Antibody Fv design against a Mesorhizobium EthD domain-containing protein

A lone arginine stands out from the alanine-rich helical surface that forms most of this site on an EthD domain-containing protein from Mesorhizobium. The structures and binding effects described here were predicted, not measured.

Target sequence: MARLVALYKTPKDVVAFDRYYVSTHIPLAKAIPGLRKYEISDGGVHSPGGASGYHLVATLYFDSVADIQAALASPEGRATAADLGNFADGGVELMLFETREV

Starting Fv: VH: EVTLKESGPALVKPTQTLTLTCTFSGFSLSDKSNGLGWIRQPPGKALEWLANIFSKDEKEYNPSLKNRLTISKDTSKNQVVLTMTNMDPVDTATYYCARLEWPFFDVWGQGTMVTVSS VL: DIQMTQSPSSLSASVGDRVTITCLASEDVFGFLAWYQQKPGKAPKLLIYAASSLQSGVPSRFSGSGSGTDYTLTISSLQPEDFATYYCQQALRNPLTFGGGTKVEIK

Modelled complex:
Amino acid sequence: MARLVALYKTPKDVVAFDRYYVSTHIPLAKAIPGLRKYEISDGGVHSPGGASGYHLVATLYFDSVADIQAALASPEGRATAADLGNFADGGVELMLFETREV
Amino acid sequence: EVTLKESGPALVKPTQTLTLTCTFSGFSLSDKSNGLGWIRQPPGKALEWLANIFSKDEKEYNPSLKNRLTISKDTSKNQVVLTMTNMDPVDTATYYCARLEWPFFDVWGQGTMVTVSS
Amino acid sequence: DIQMTQSPSSLSASVGDRVTITCLASEDVFGFLAWYQQKPGKAPKLLIYAASSLQSGVPSRFSGSGSGTDYTLTISSLQPEDFATYYCQQALRNPLTFGGGTKVEIK
Repeated sequence: MARLVALYKTPKDVVAFDRYYVSTHIPLAKAIPGLRKYEISDGGVHSPGGASGYHLVATLYFDSVADIQAALASPEGRATAADLGNFADGGVELMLFETREV
Repeated sequence: EVTLKESGPALVKPTQTLTLTCTFSGFSLSDKSNGLGWIRQPPGKALEWLANIFSKDEKEYNPSLKNRLTISKDTSKNQVVLTMTNMDPVDTATYYCARLEWPFFDVWGQGTMVTVSS
Repeated sequence: DIQMTQSPSSLSASVGDRVTITCLASEDVFGFLAWYQQKPGKAPKLLIYAASSLQSGVPSRFSGSGSGTDYTLTISSLQPEDFATYYCQQALRNPLTFGGGTKVEIK
């Protein structure tokens, strides 16, 4: 099992971000091949030390890191990555990794 | 052990069509994550991206050149072919093919110099 | 199109010097940025991918950093084999675009 995690930093306009993300970005991302599950944070993104600096955390589930890499190389994955410039004006951090249960 | 080699004419006359072949080994374009791109470099100048082709036959072209470029592959021969129509002296450059481990070019061919003159 | 502006266009340095090269993107590229090394008459060689990840077989004296529009390649202690031209490349959006290059010369 593997995950692609996107940590969206606080944008200039959170209302505009949320509208665009739900109406445009999520449909693009749902078309990515090999995607098993797609979750986003519900409400605020919190940190024990105070403000986290993040507005939304997305977790996309895949069978392996190799499947994530193939997904990102697909037309759908490239279109989703290119779309980041249309709404993520606060920035985004992307990470991918294998997982195991402990 | 990934290798790529460009082949084609060293000299082309203005208005002619250039055909370049990239022959590669050590990977397959039937793999779901692999692609191949073409990049050129005029003498003493910066690199310019031309086109990509992916394992699922998706094709991407530099918009400034899209009406002149065609990219295709023959997976059984491990070859990718680029054609560029209506060549001009400004198109004189070294032409590279490179493996695209999206989104970056991790292995390059040695390049082939193409001169466009009468 | 995303324009990539490198600075400086050239520099002179001695073996052992710390060298920094900057790349400025005309818009945020979200870490979709690579650095290449090119020696005269040779093909480019990938050094750094995803802004800061070191390509296999590349010496650890090379490092990449930055975010947003501002990215830096650093060579911590310049070696004789590092005299070359360096290019950045954004990979967020087509057309894929390269910087103008930075030539690193022997002082």

Numbering is sequential along each chain and follows no antibody scheme. Binder residues are marked VH or VL, and unmarked residues are the target's.

At the start, VH Phe54, VH Glu60 and VH Trp102 surrounded Arg78, the glutamate forming a salt bridge. VH Glu58 rested against Pro75, and VH Lys32 met Ala70 and paired with Asp67. VL Phe30 covered Leu84, Gly85, Ala88 and Val92, while VL Phe32 lay against Ala81 and Leu94, and VL Leu92 against Ala81 and Ala82. Each candidate was compared with its parent, the best design up to that point.

The first candidate had tyrosine in place of VH Phe54 and aspartate in place of VH Glu58. Predicted engagement improved, and both changes were kept. The tyrosine still lay against Arg78, while the shorter acid held on to Pro75 and added a salt bridge to Arg78. VH Trp102 also reached Ala81. The new charge pair plausibly helped, though neither change was tested alone.

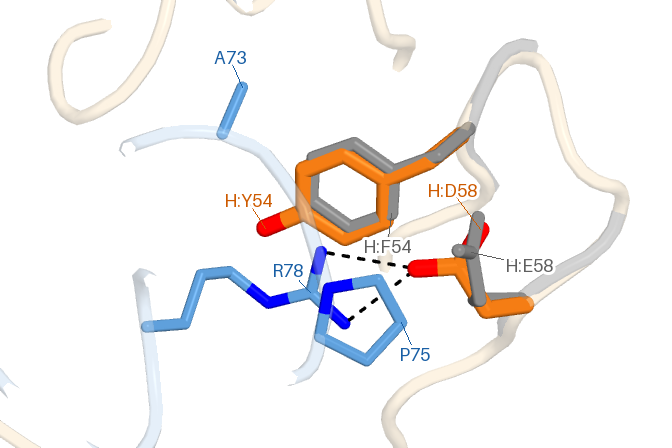
Aspartate at VH 58 and tyrosine at VH 54, with old side chains gray, new ones orange, and the target's Ala73, Pro75 and Arg78 blue. Each close-up shows one of several predicted models, with close polar atoms joined by dashes; the description keeps to bonds found in a majority of the models.

The computed effect of valine in place of VH Lys32, tyrosine in place of VH Ser33 and glutamine in place of VH Tyr54 was strongly negative. No reliable pose emerged. A bulky ring may have crowded Ala70 and Ala73, which the serine had only grazed, and Arg78 lost an aromatic partner.

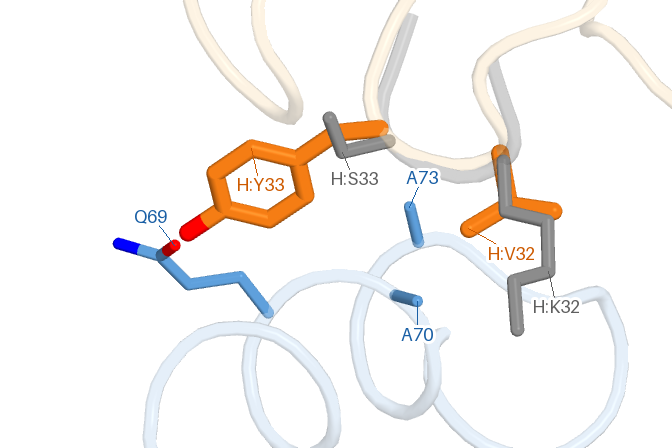
Tyrosine at VH 33 and valine at VH 32, overlaid on the parent's pose near Gln69, Ala70 and Ala73.

With valine in place of VH Ser33, alanine in place of VH Lys56 and tryptophan in place of VL Phe32, the binder was expected to fall far short of the parent. The valine settled against Ala70, and the alanine gave up only a faint touch on Pro33. The tryptophan kept Ala81 but lost Leu94, and VH Trp102 came away from Ala81, suggesting that the larger ring fitted poorly.

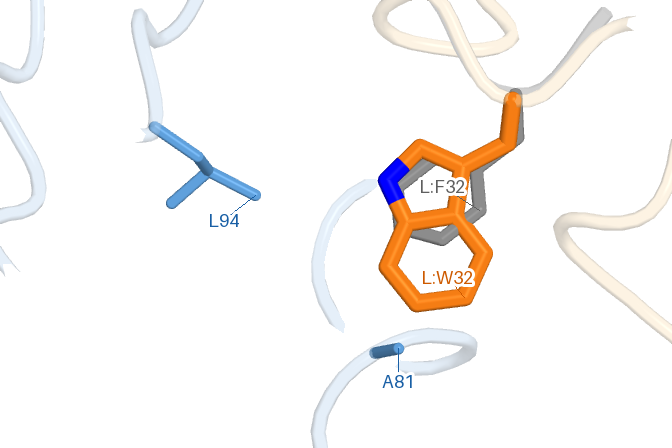
Tryptophan at VL 32, with Ala81 and Leu94.

Next came proline in place of VH Lys32, leucine in place of VL Asp28 and arginine in place of VL Gly31. The set was predicted to stabilize binding and was carried forward. Proline kept the Ala70 contact, and arginine found no lasting partner. Where the aspartate had skimmed Ala88 and Gly91, leucine rested against Asp89. Removing a negative charge near that acid may have contributed.

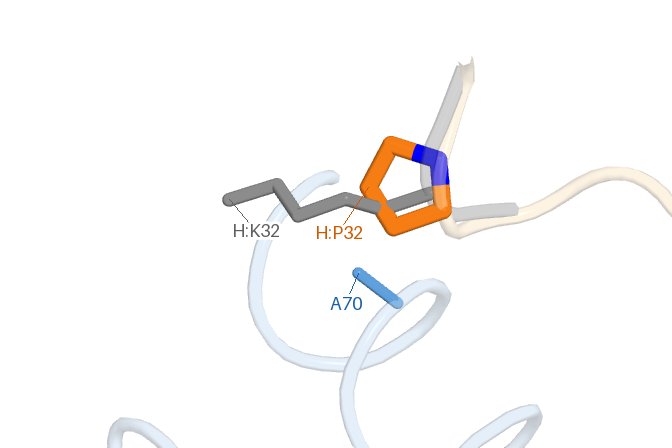
Proline at VH 32, with Ala70.

For methionine in place of VH Asp58 and tryptophan in place of VL Arg93, the prediction was a large loss of affinity, with no dependable pose. In the parent, VL Arg93 lay against Ala82 and hydrogen-bonded to its backbone and to Asn86. Tryptophan could hardly reproduce that arrangement, and methionine could not form a salt bridge with Arg78.

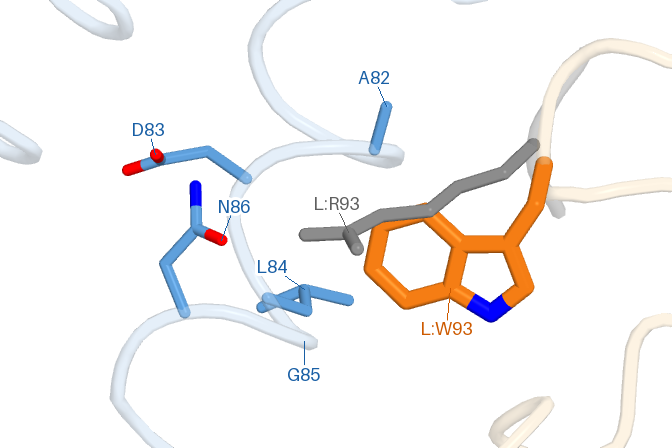
Tryptophan at VL 93, overlaid on the parent's pose beside Ala82 through Asn86.

When aspartate in place of VH Ser30 and leucine in place of VH Asn34 were applied, modelled binding strengthened, and this candidate became the parent. Neither position touched the target consistently before or after, so the contacts did not explain the gain. An effect on the shape of CDR-H1 was one possibility.

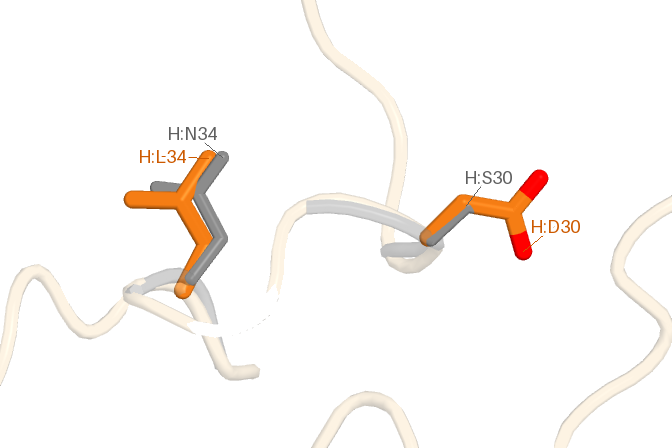
Aspartate at VH 30 and leucine at VH 34, with no target residue near enough to draw.

With isoleucine in place of VL Phe32 and glycine in place of VL Leu92, predicted engagement dropped far below the parent's. Isoleucine held neither Ala81 nor Leu94, and glycine only brushed Ala81 and Ala82. VL Arg93 gained contact with Gly85 but lost its hydrogen bond to the Ala82 backbone. The smaller side chains probably left this nonpolar patch poorly covered.

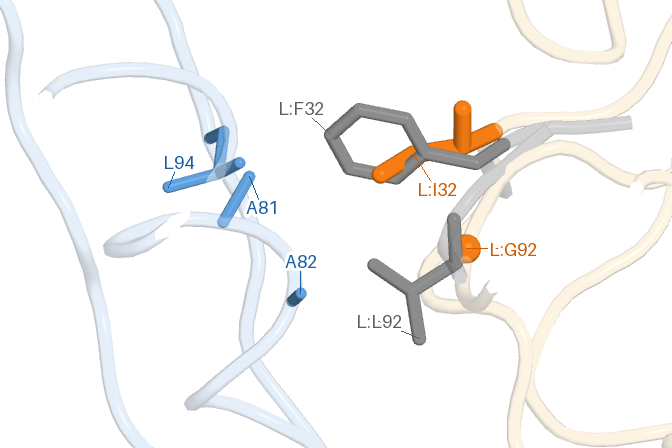
Glycine at VL 92 and isoleucine at VL 32, with Ala81, Ala82 and Leu94.

The predicted effect of tryptophan in place of VH Pro32, histidine in place of VH Tyr54 and glutamate in place of VL Leu92 was severely negative. The complex could not be modelled with confidence. Excess bulk at Ala70, a smaller ring at Arg78 and a charge against nonpolar Ala82 were all possible causes.

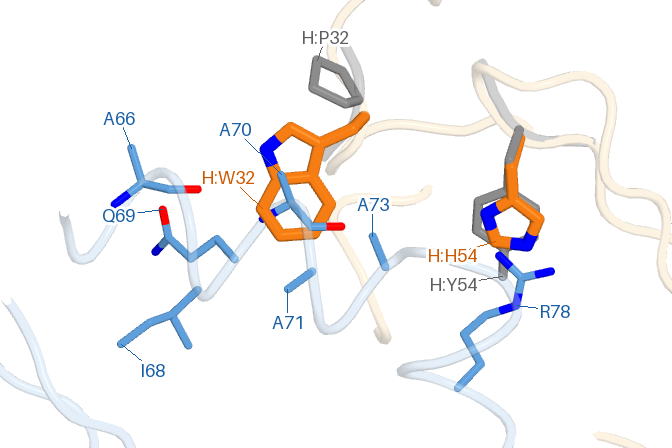
Tryptophan at VH 32 and histidine at VH 54, overlaid on the parent's pose near Gln69, Ala70, Ala73 and Arg78.

A binder carrying asparagine in place of VH Asp58, methionine in place of VH Glu60 and phenylalanine in place of VL Leu28 was expected to underperform the parent badly. Its placement was uncertain. Both acids that had paired with Arg78 were gone, a likely cost, although the leucine against Asp89 had been replaced too.

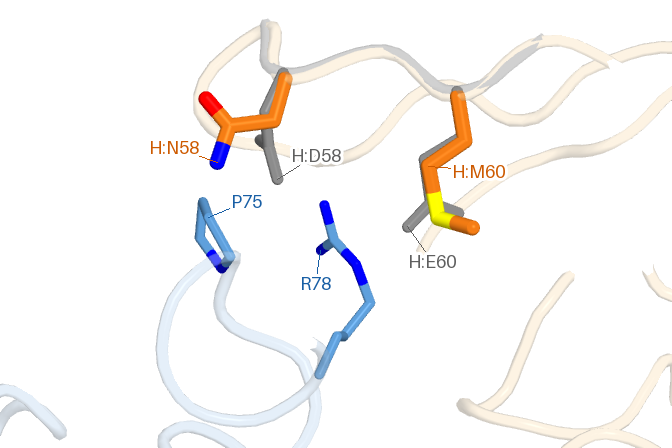
Asparagine at VH 58 and methionine at VH 60, overlaid on the parent's pose near Pro75 and Arg78.

Another candidate combined asparagine in place of VL Leu28, tryptophan in place of VL Phe32 and leucine in place of VL Arg93. It was computed to be highly destabilizing for binding and gave no trustworthy pose. Leucine could not supply the arginine's hydrogen bonds, and the fit against Asp89 and Leu94 may also have suffered.

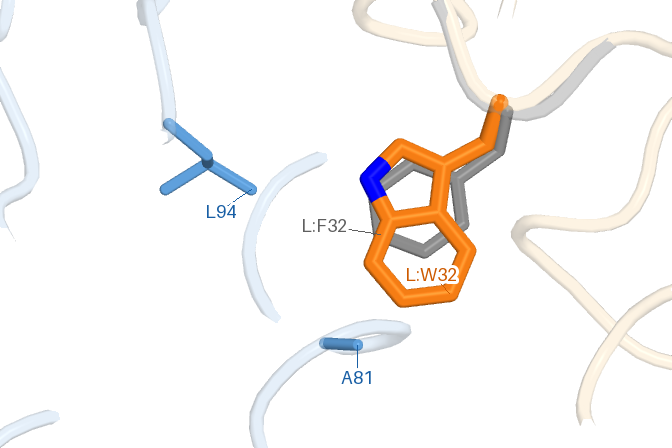
Tryptophan at VL 32, overlaid on the parent's pose near Ala81 and Leu94.

For valine in place of VH Pro32 and glutamine in place of VH Glu60, the predicted outcome was a steep fall in affinity. Valine still met Ala70, although VH Ser33 lost the contact it had been making with Gln69. Glutamine, similar in size to glutamate but neutral, lost the salt bridge and scarcely reached Arg78. That pointed to the charge without isolating it.

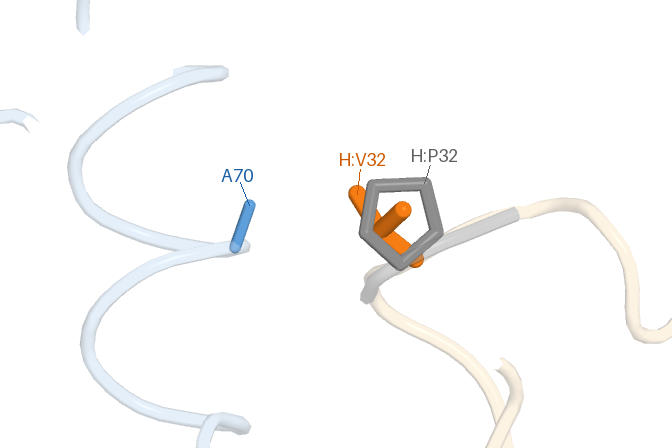
Valine at VH 32, with Ala70.

When tyrosine in place of VH Asp58, isoleucine in place of VL Leu28 and lysine in place of VL Leu92 were introduced, modelled binding weakened greatly. Without a credible pose, the causes could only be inferred: Arg78 had lost an acidic partner, and a charged side chain had replaced the leucine covering Ala82.

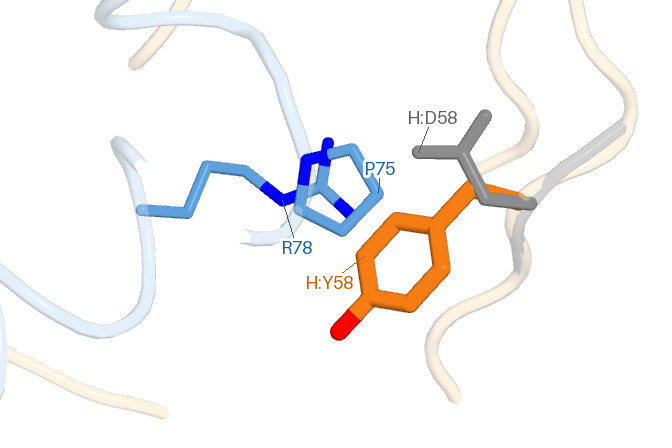
Tyrosine at VH 58, overlaid on the parent's pose near Pro75 and Arg78.

With glutamate in place of VH Tyr54, tyrosine in place of VL Phe30 and tyrosine in place of VL Leu92, predicted engagement was sharply reduced, and the pose was unresolved. VL Phe30 had nestled among Leu84, Gly85, Ala88, Gly91 and Val92, where an added hydroxyl might not fit. Losing the ring at Arg78 or adding bulk at Ala82 could equally have mattered.

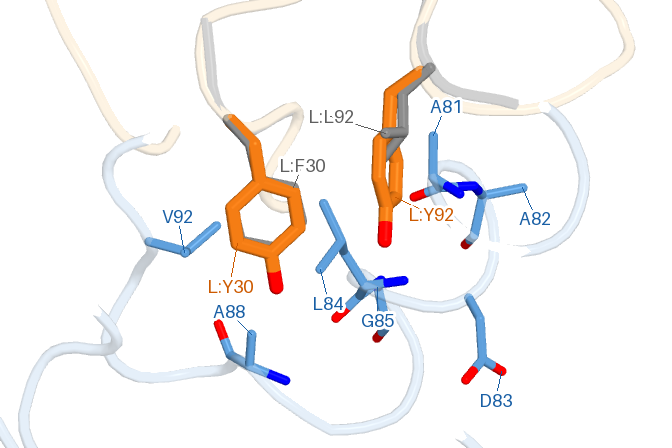
Tyrosines at VL 30 and VL 92, overlaid on the parent's pose near Ala81, Ala82, Leu84, Gly85, Ala88 and Val92.

Lysine in place of VH Pro32, phenylalanine in place of VH Tyr54 and glutamate in place of VH Asp58 restored three starting residues. The computed effect on binding was negative. Lysine only grazed Ala70 and Ala73, while phenylalanine stayed against Arg78. Glutamate kept Pro75 but made no salt bridge, again suggesting that the acid's length mattered.

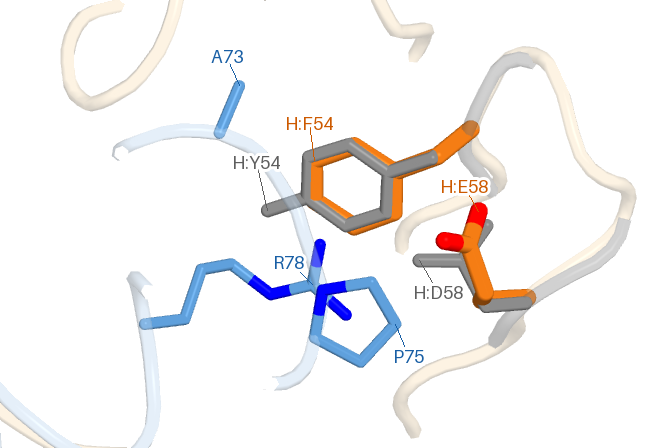
Glutamate at VH 58 and phenylalanine at VH 54, with Ala73, Pro75 and Arg78.

Given phenylalanine in place of VH Ser33, valine in place of VH Glu60 and tyrosine in place of VL Arg93, the binder was expected to trail the parent by a wide margin. It could not be placed reliably. The changes removed a salt bridge to Arg78 and the arginine that bonded to Ala82 and Asn86, and may have crowded Gln69.

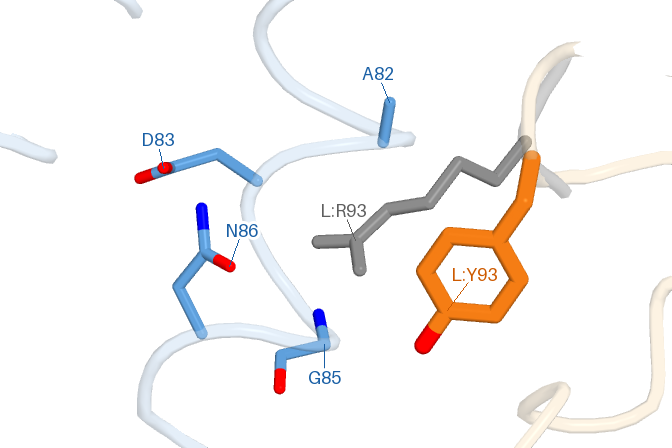
Tyrosine at VL 93, overlaid on the parent's pose near Ala82, Asp83, Gly85 and Asn86.

Phenylalanine in place of VL Leu28 with tyrosine in place of VL Phe32 was predicted to destabilize binding. The phenylalanine lay against Gly91 instead of Asp89. The tyrosine kept Ala81 and Leu94, and VL Leu92 gained Ala81. The contacts offered no clear cause, though the shift away from Asp89 or a hydroxyl near nonpolar residues may have been costly.

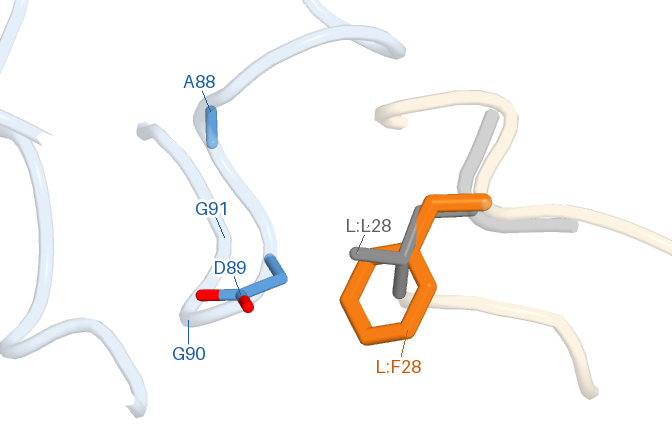
Phenylalanine at VL 28, with Ala88, Asp89, Gly90 and Gly91.

The best design overall was the sixth candidate, with a confidently modelled interface and far better predicted binding than the start. It carried VH Asp30, VH Pro32, VH Leu34, VH Tyr54, VH Asp58, VL Leu28 and VL Arg31.

Final Fv: VH: EVTLKESGPALVKPTQTLTLTCTFSGFSLDDPSLGLGWIRQPPGKALEWLANIYSKDDKEYNPSLKNRLTISKDTSKNQVVLTMTNMDPVDTATYYCARLEWPFFDVWGQGTMVTVSS VL: DIQMTQSPSSLSASVGDRVTITCLASELVFRFLAWYQQKPGKAPKLLIYAASSLQSGVPSRFSGSGSGTDYTLTISSLQPEDFATYYCQQALRNPLTFGGGTKVEIK

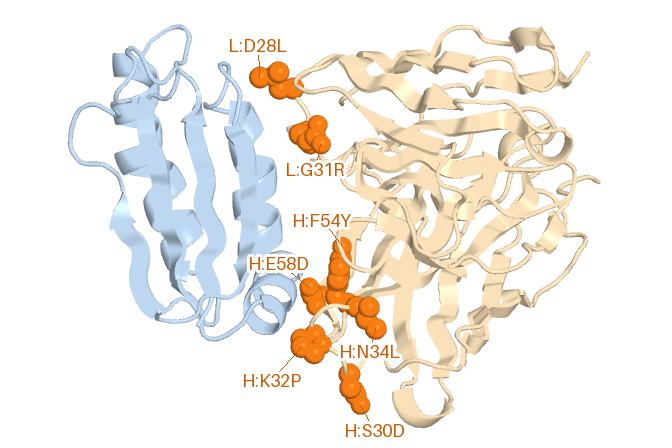
The whole final complex, with the target pale blue, the binder pale orange and side chains that differ from the start as orange spheres.

Because every candidate combined changes, preferences at single positions remained inferences. The predictions favored enclosing Arg78 with two acids, the short VH Asp58 and the longer VH Glu60, and two aromatic side chains, VH Tyr54 and VH Trp102. Beside Gln69 and Ala70 they favored compact residues, VH Pro32 and VH Ser33. Across the rest of the site they favored nonpolar cover from VL Leu28, VL Phe30, VL Phe32 and VL Leu92, with VL Arg93 donating hydrogen bonds to Ala82 and Asn86. They weighed against candidates that neutralized either acid, put bulky rings at VH 32 or VH 33, resized VL Phe32, made VL 92 tiny or charged, or replaced VL Arg93.